# Nanobody replacements against an anti-sigma regulatory factor

The target is an anti-sigma regulatory factor (Ser/Thr protein kinase) from Nonomuraea.

Target sequence: MTWSFTRADARHLRRSLATHVAGRGLSGVRCAEFVLAVHEGVMNVVEHGGGAGRVRLWRARHLLCCEISDGGPGIPTQCLDRAGMPGPDGECGRGLWLMDQLTDTVTVTSGLQGTVIQISVRLPA

Starting nanobody, numbered sequentially along the chain: QVQLQESGGGLVQAGGSLRLSCAASGSIPSSDFMGWYRQAPGKEREFVAAISNGNMRIYADSVKGRFTISRDNAKNTVYLQMNSLKPEDTAVYYCAVIRLGGGGADYWGQGTQVTVSS

Structure prediction before any mutation:
């Protein structure tokens, strides 16, 4: 499944994602955690990227996978290279930290061509 | 406080592979990343890859698909597997502790030379 989104779409996207994830073998706390992690990735794009992006959800064997992408200026690299506290752009870092805590894998690729965040969780057997 | 020891650099032909290692001593905050920067002659130091204390990995576009960062918790060691090396990858590679949102690395290793010949 694939969605394009902007800032205005974030609430609708979260609800749509929650529905589809609930039907794919995650329930309760695990479902809520995955949806929150994806939401943090979407908000990083909205707040720190180009303000628009795509979300893709798919299942690969025993993994539920989500990809969040944009064509913006490279959000995660900026978070690592910014001076100062984890302050206004440190919210970018808090979102990354939450994704790391709530999911089984996170891979981020970032540069002048934009940012790709891939998230996965293991599904119950 | 934190000491970083790099190894694994060297001379390799284009298309070849190298594996860099970084052994850390001391305590690294759970919110920090470990990773790699590189600096070619006459160029600014640039970000290559980083790995969190958990399961997050970050890569620069220029190394996507060719480099893989990993860690071995038992050895307190971070690795950079570099495949399909190009002459443009020639640089001194630095291991670093990276504060997320803090404007870059707090601790650096001494660096290890990687030279890719054509």
């Amino acid at each position: 499944m694939t969605w394009s989104f902007t800032r205005a779409d974030a609430r609708h996207l979260r609800r749509s994602l929650a529905t589809h994830v609930a039907g794919r073998g995650l329930s309760g706390v695990r479902c809520a955690e995955f949806v929150l992690a994806v939401h943090e990735g979407v908000m990083n794009v909205v707040e720190h990227g180009g303000g628009a992006g795509r979300v893709r959800l798919w299942r690969a064997r025993h993994l539920l996978c989500c990809e969040i992408s944009d064509g913006g200026p490279g959000i995660p690299t900026q978070c690592l290279d910014r001076a100062g506290m984890p302050g206004p752009d440190g919210e970018c870092g808090r979102g990354l930290w939450l994704m790391d805590q709530l999911t089984d894998t996170v891979t981020v690729t970032s540069g002048l061509q934009g940012t790709v965040i891939q998230i996965s969780v293991r599904l119950p057997a | 406080q934190v000491q970083l020891q790099e190894s694994g650099g060297g001379l390799v032909q284009a298309g070849g592979s190298l594996r860099l290692s970084c052994a850390a001593s001391g305590s690294i905050p759970s919110s920090d990343f470990m990773g790699w920067y590189r600096q070619a002659p006459g160029k600014e130091r640039e970000f290559v890859a980083a790995i969190s204390n958990g399961n997050m990995r970050i890569y620069a576009d220029s190394v996507k698909g060719r480099f893989t960062i990993s860690r071995d918790n038992a050895k307190n060691t971070v690795y950079l597997q570099m495949n399909s090396l190009k002459p443009e990858d020639t640089a001194v590679y630095y291991c670093a502790v990276i504060r997320l949102g803090g404007g870059g690395a707090d601790y650096w290793g001494q660096g290890t030379q990687v030279t890719v010949s054509s």

All structures and outcomes here come from computational prediction, and none has been measured.

## 1. M56F

Problem: True or false: M56F, in CDR2, makes the nanobody a weaker binder.

Solution: True, predicted binding becomes far weaker, so the starting design remains the reference, the best design so far. The binder's Met56 nestles against target Leu96, Asp100 and Val106, and its backbone hydrogen-bonds to Asp100. With phenylalanine, no reliable complex emerges. A rigid ring may not fit where flexible methionine does.

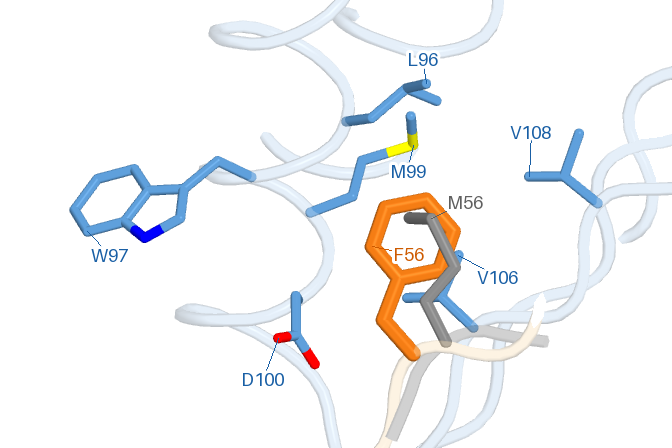
M56F near target Leu96, Asp100 and Val106, with the old side chain gray, the new one orange and target residues blue. Throughout, dashed lines are the polar contacts of just the one model drawn; the discussion ignores those that don't recur across predictions.

## 2. G101V

Problem: G101V, in CDR3, would impair recognition of the target. True?

Solution: Not true; predicted recognition stays steady, and the reference is unchanged. The binder's Gly101 only grazes target Cys79, Leu80, Arg82 and Ala83. Valine rests against target Gly93 instead, a contact that seems too modest to matter.

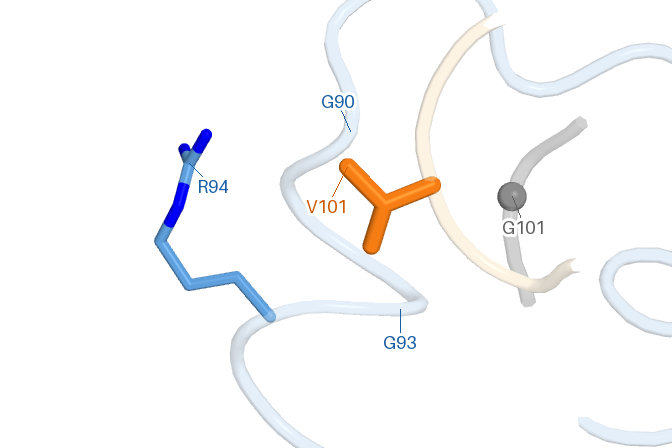
G101V near target Gly93 and Arg94, with the old binder laid onto the new pose.

## 3. G101L

Problem: Would G101L be considered an affinity-maturing replacement?

Solution: Yes, it matures predicted affinity, and this candidate becomes the reference. Where glycine offered almost nothing, leucine lies against target Arg94. The binder also shifts, and its framework Tyr37 gains a hydrogen bond to the backbone of target Leu80. Leucine reaches farther than valine, which may let it use the nonpolar stretch of the arginine side chain.

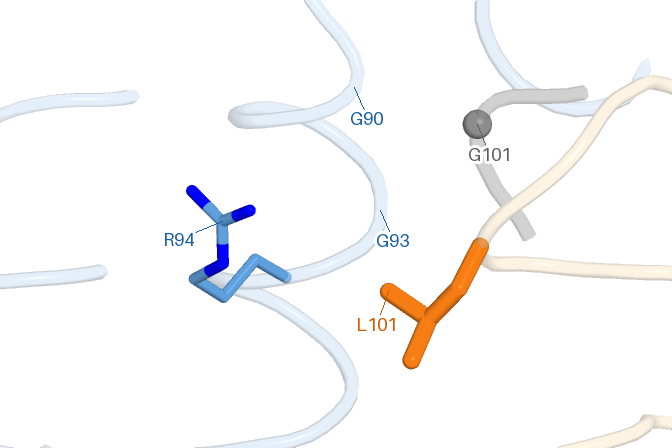
G101L near target Gly93 and Arg94, with the old binder laid onto the new pose.

## 4. N55Y

Problem: True or false: N55Y, in CDR2, weakens binding.

Solution: True, modelled binding weakens, so Asn55 stays. Its backbone hydrogen-bonds to target Asp100 and Val106, whereas tyrosine merely brushes that region. The binder moves, gaining contacts with target Ala83, Gly84 and Met85, while its Tyr37, Phe47 and Ile58 all let go of target Leu80. The new contacts apparently do not repay those losses.

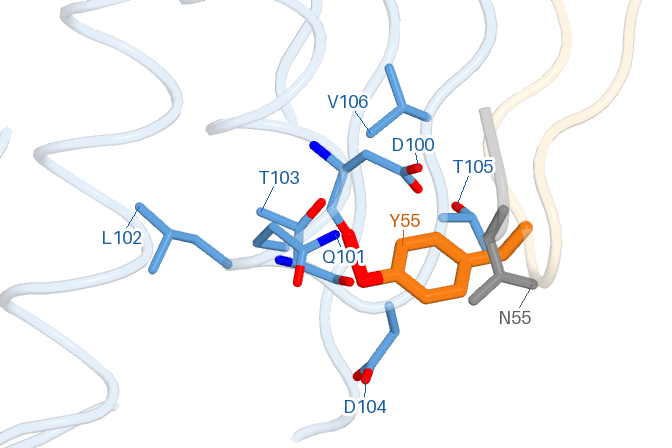
N55Y beside target Asp100, Asp104, Thr105 and Val106.

## 5. G54Y

Problem: G54Y, in CDR2, would impair recognition. True?

Solution: True, recognition is predicted to suffer badly, and the reference stands. The binder's Gly54 only skims target Asp100, yet the tyrosine candidate cannot be placed on the target with confidence. Glycine may allow a loop shape that tyrosine disturbs, but the contacts do not establish a cause.

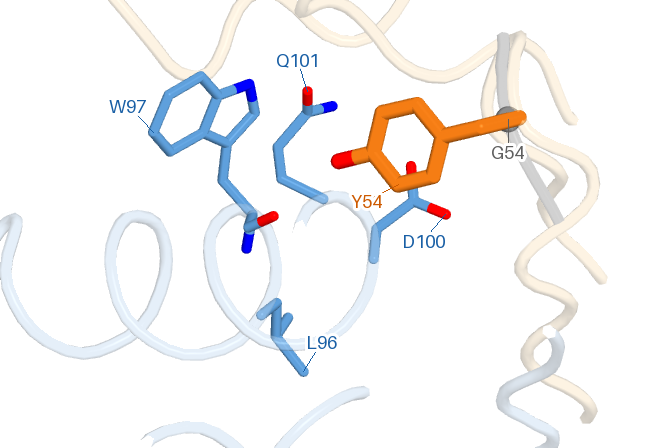
G54Y laid onto the earlier design's pose, near target Trp97, Asp100 and Gln101.

## 6. A105V

Problem: Would A105V, in CDR3, count as affinity maturation?

Solution: Yes, computed affinity improves, and the replacement joins G101L in the reference. The binder's Ala105 has no consistent contact with the target. Valine settles against target Gly84, and their backbones form a hydrogen bond. Branched valine favors an extended backbone, which may position the loop for this pairing.

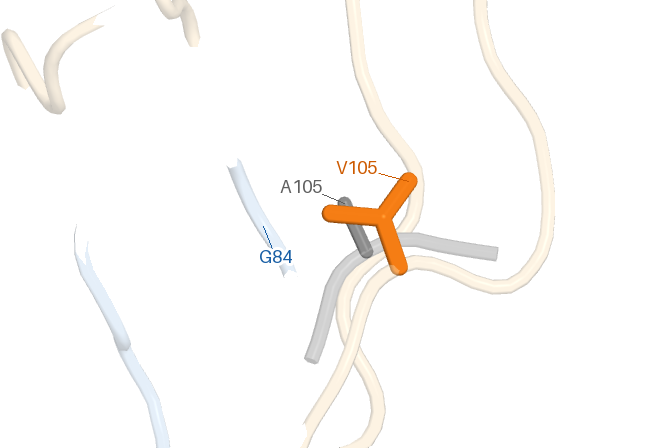
A105V beside target Gly84.

## 7. S52R

Problem: True or false: S52R, in CDR2, loosens the nanobody's hold on the target.

Solution: True, the predicted hold is weaker, and Ser52 is kept. Serine hydrogen-bonds to target Asp100, and arginine turns that into a salt bridge. The binder shifts, picking up contacts with target Met85 and Pro86. However, its Asn55 and Met56 lose their backbone bonds to Asp100, and Asn55 also loses its bond to target Asp104. Making room for a long side chain seems to cost more than the charge pair earns.

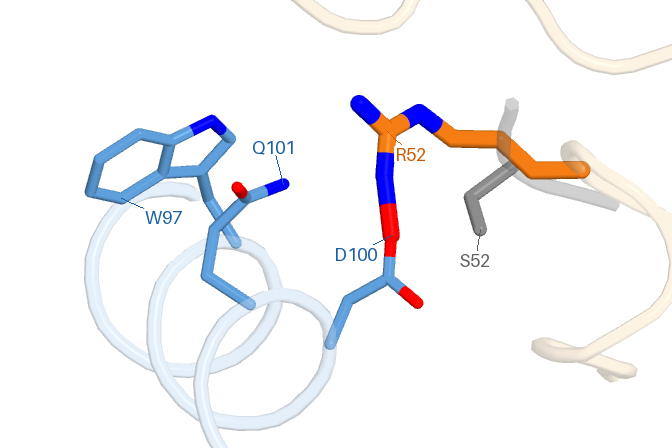
S52R beside target Trp97, Asp100 and Gln101.

## 8. G54L

Problem: G54L would make the target harder to recognize. True?

Solution: True, modelled recognition is severely impaired, and the candidate is dropped. Glycine's faint contact with target Asp100 gives way to a complex with no dependable arrangement. Leucine may be a poor neighbor for that charged residue, since its side chain cannot form hydrogen bonds.

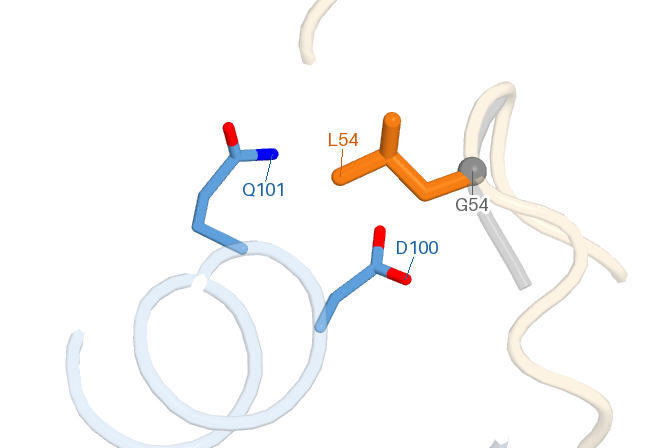
G54L laid onto the earlier design's pose, near target Asp100 and Gln101.

## 9. R57A

Problem: Is R57A, in CDR2, an affinity-maturing replacement?

Solution: No, it sharply erodes predicted affinity, so Arg57 remains. This binder residue pairs backbone to backbone with target Val106 and Val108, as neighboring strands do in a sheet. Alanine has the same backbone atoms but yields no convincing complex. A larger side chain may help hold the strand in shape.

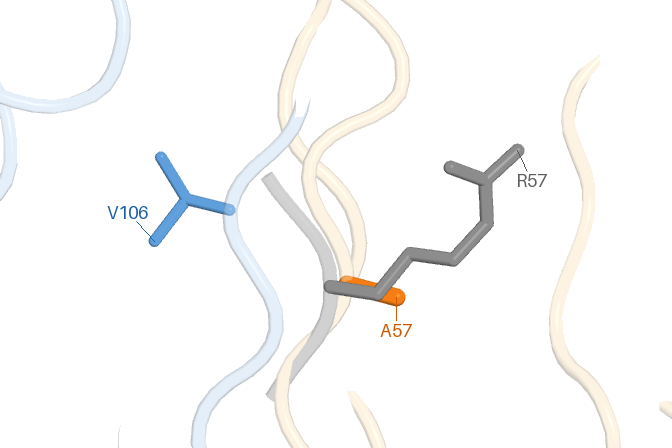
R57A laid onto the earlier design's pose, near target Val106.

## 10. L100I

Problem: True or false: L100I, in CDR3, produces a weaker binder.

Solution: False, it is predicted to bind more strongly, and the replacement enters the reference. The binder's Leu100 sits against target Gly93, Leu96 and Trp97. Isoleucine keeps those partners and adds target Leu80, while binder Met56 gains contact with target Met99. Moving the branch point without changing size appears to fit this nonpolar patch better.

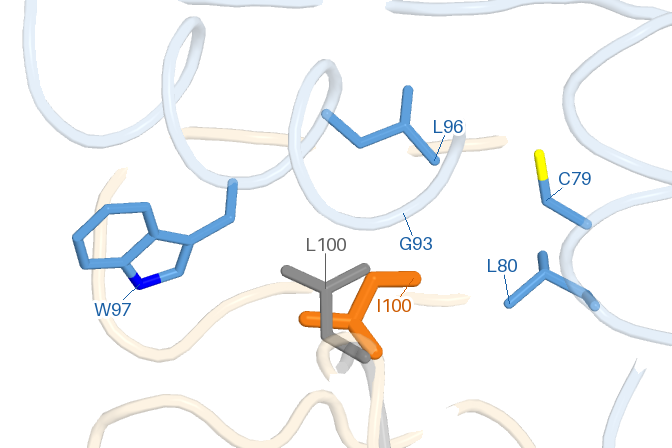
L100I among target Leu80, Gly93, Leu96 and Trp97.

## 11. I100W

Problem: I100W would impair recognition of the target. True?

Solution: True, computed recognition falls steeply, and the reference keeps Ile100. Of isoleucine's partners on the target, tryptophan retains only Leu96. The binder's Leu101 also loses target Arg94 and Trp97, and its Met56 loses target Met99. The large ring system probably prevents its neighbors from seating closely.

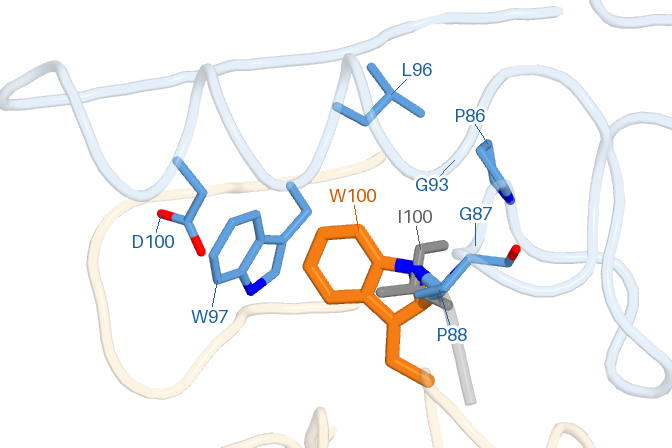
I100W near target Gly93, Leu96 and Trp97.

## 12. G54D

Problem: Would G54D mature the nanobody's affinity?

Solution: No, expected affinity drops greatly, and glycine stays. Where the binder's Gly54 lightly meets target Asp100, aspartate leaves no trustworthy binding arrangement. Repulsion between negative charges is plausible, though it cannot explain the losses with uncharged tyrosine and leucine.

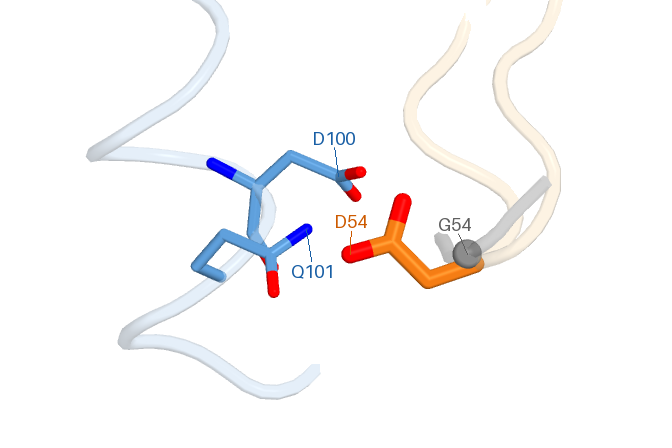
G54D laid onto the earlier design's pose, near target Asp100 and Gln101.

## 13. L101N

Problem: True or false: L101N, in CDR3, weakens binding.

Solution: True, predicted binding is far weaker, so Leu101 is retained. Leucine leans on target Arg94 and Trp97, but asparagine finds no lasting partner. The binder shifts, separating its Val105 from target Gly84 and its Met56 from target Met99. Leucine and asparagine have similar reach, so nonpolar character seems to matter as well as length.

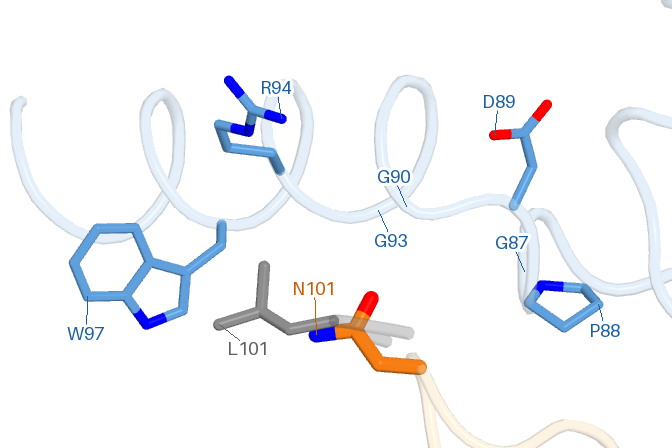
L101N near target Gly93, Arg94 and Trp97.

## 14. Y59H

Problem: Y59H, in CDR2, would hinder recognition. True?

Solution: True, modelled recognition is impaired, and Tyr59 stays. Histidine preserves the backbone bonds to target Val108 and Ser110 but loses tyrosine's contact with Thr107. Elsewhere, binder Val105 and Trp108 disengage from target Gly84. The smaller, more polar ring probably covers the target strand less well.

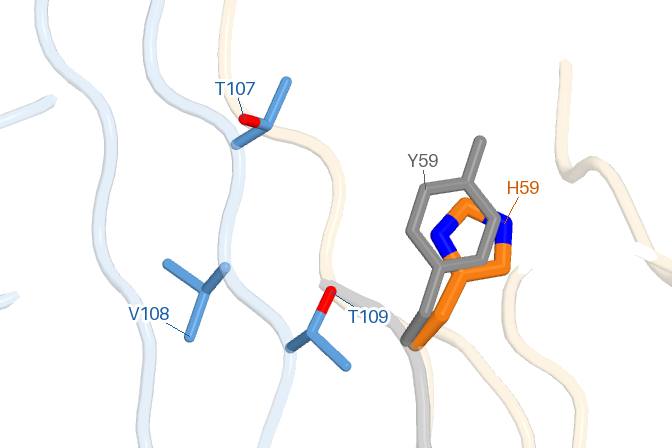
Y59H beside target Thr107, Val108 and Thr109.

## 15. N55G

Problem: Would N55G qualify as an affinity-maturing replacement?

Solution: No, it erodes predicted affinity severely, and the reference holds. The binder's Asn55 bonds through its backbone to target Asp100 and Val106, while its side chain touches target Asp104 and hydrogen-bonds to that residue's backbone. The glycine candidate has no reliable placement. Removing the side chain likely both releases this anchor and loosens the loop.

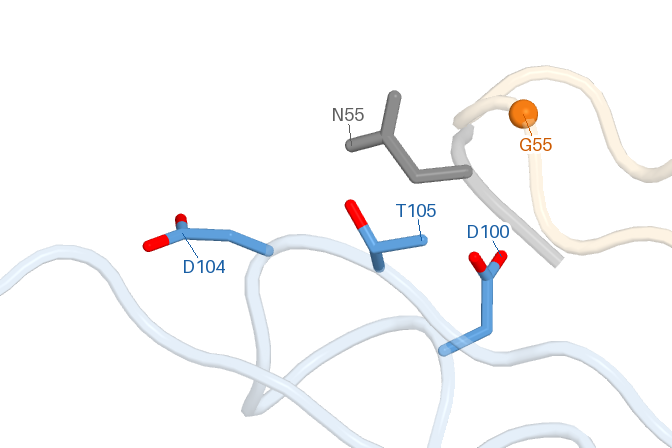
N55G laid onto the earlier design's pose, near target Asp100, Asp104 and Thr105.

## 16. G54H

Problem: True or false: G54H makes the nanobody a weaker binder.

Solution: False; predicted binding barely shifts, and the replacement is not carried forward. Unlike glycine, histidine presses against target Asp100 and hydrogen-bonds to both it and Gln101. These polar contacts may explain why it is tolerated. Meanwhile, binder Val105 and Trp108 lose target Gly84, perhaps cancelling any gain.

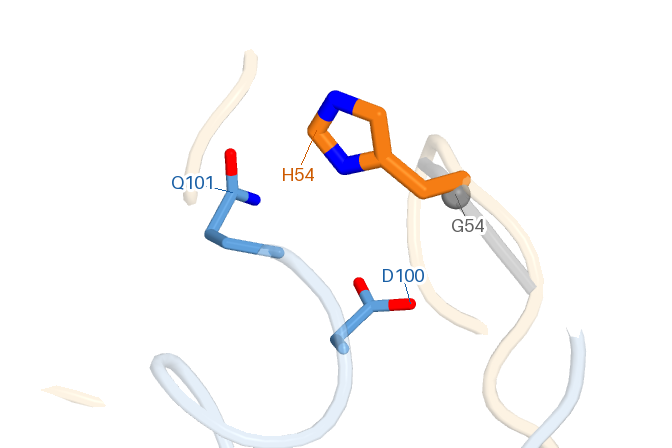
G54H beside target Asp100 and Gln101.

## 17. R57Y

Problem: R57Y would impair recognition of the target. True?

Solution: Not true; computed recognition stays about level, and the reference keeps Arg57. Tyrosine maintains the backbone pairing with target Val106 and Val108. Binder Asp61 gains contacts with target Ser110 and Gln113, while binder Asn55 and Trp108 lose their packing against target Asp104 and Gly84, respectively. Taken with the alanine result, this suggests that the position needs a substantial side chain but no positive charge.

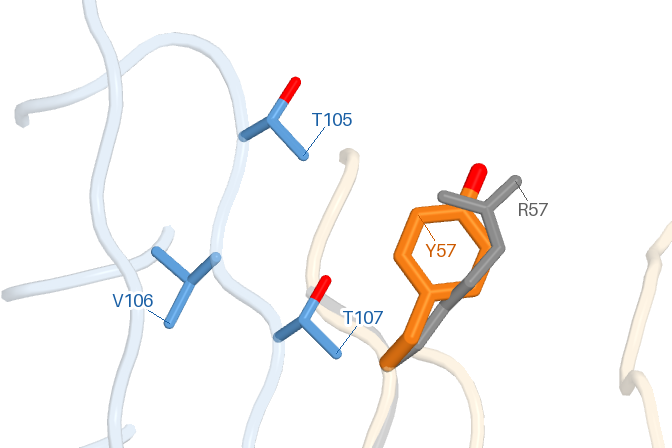
R57Y beside target Thr105, Val106 and Thr107.

## 18. G54E

Problem: Would G54E be considered affinity-maturing?

Solution: No, predicted affinity is far lower, and the candidate is set aside. Glycine sits just within reach of target Asp100, and glutamate, like aspartate, gives no credible complex. The longer side chain presumably still brings an unwelcome negative charge near that residue.

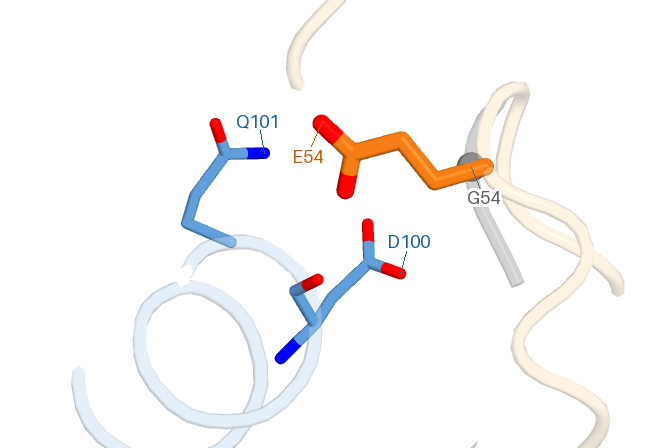
G54E laid onto the earlier design's pose, near target Asp100 and Gln101.

## What this target wants from a binder

The best design combines L100I, G101L and A105V, all in CDR3. It has a confidently modelled interface and is predicted to bind far better than the starting nanobody.

Final sequence: QVQLQESGGGLVQAGGSLRLSCAASGSIPSSDFMGWYRQAPGKEREFVAAISNGNMRIYADSVKGRFTISRDNAKNTVYLQMNSLKPEDTAVYYCAVIRILGGGVDYWGQGTQVTVSS

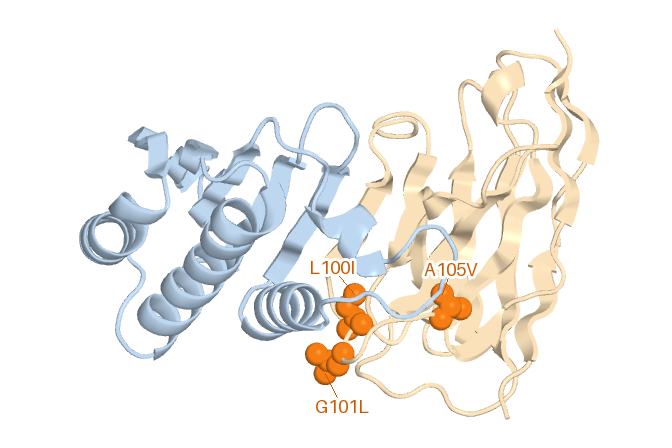
The final complex, with the target pale blue, the binder pale orange and the L100I, G101L and A105V side chains as orange spheres.

The predictions favor a binder whose residues 55, 57, 59 and 61 pair their backbones with the target strand from Val106 to Ser110. Around that pairing, they favor small, polar Ser52 facing target Asp100, Asn55 anchoring to target Asp104, flexible Met56 against the target helix, and Tyr59 covering target Thr107. Binder position 57 accepts arginine or tyrosine, while position 54 accepts only glycine or histidine among the residues tried.

In CDR3, the predictions favor moderately sized nonpolar side chains: Ile100 between target Leu80 and the helix bearing Leu96 and Trp97, Leu101 against target Arg94 and Trp97, and Val105 beside target Gly84.

They disfavor extra bulk at binder positions 52, 55, 56 and 100, trimming the side chains at 55, 57 or 59, polar asparagine at 101, and tyrosine, leucine or an acidic residue at 54.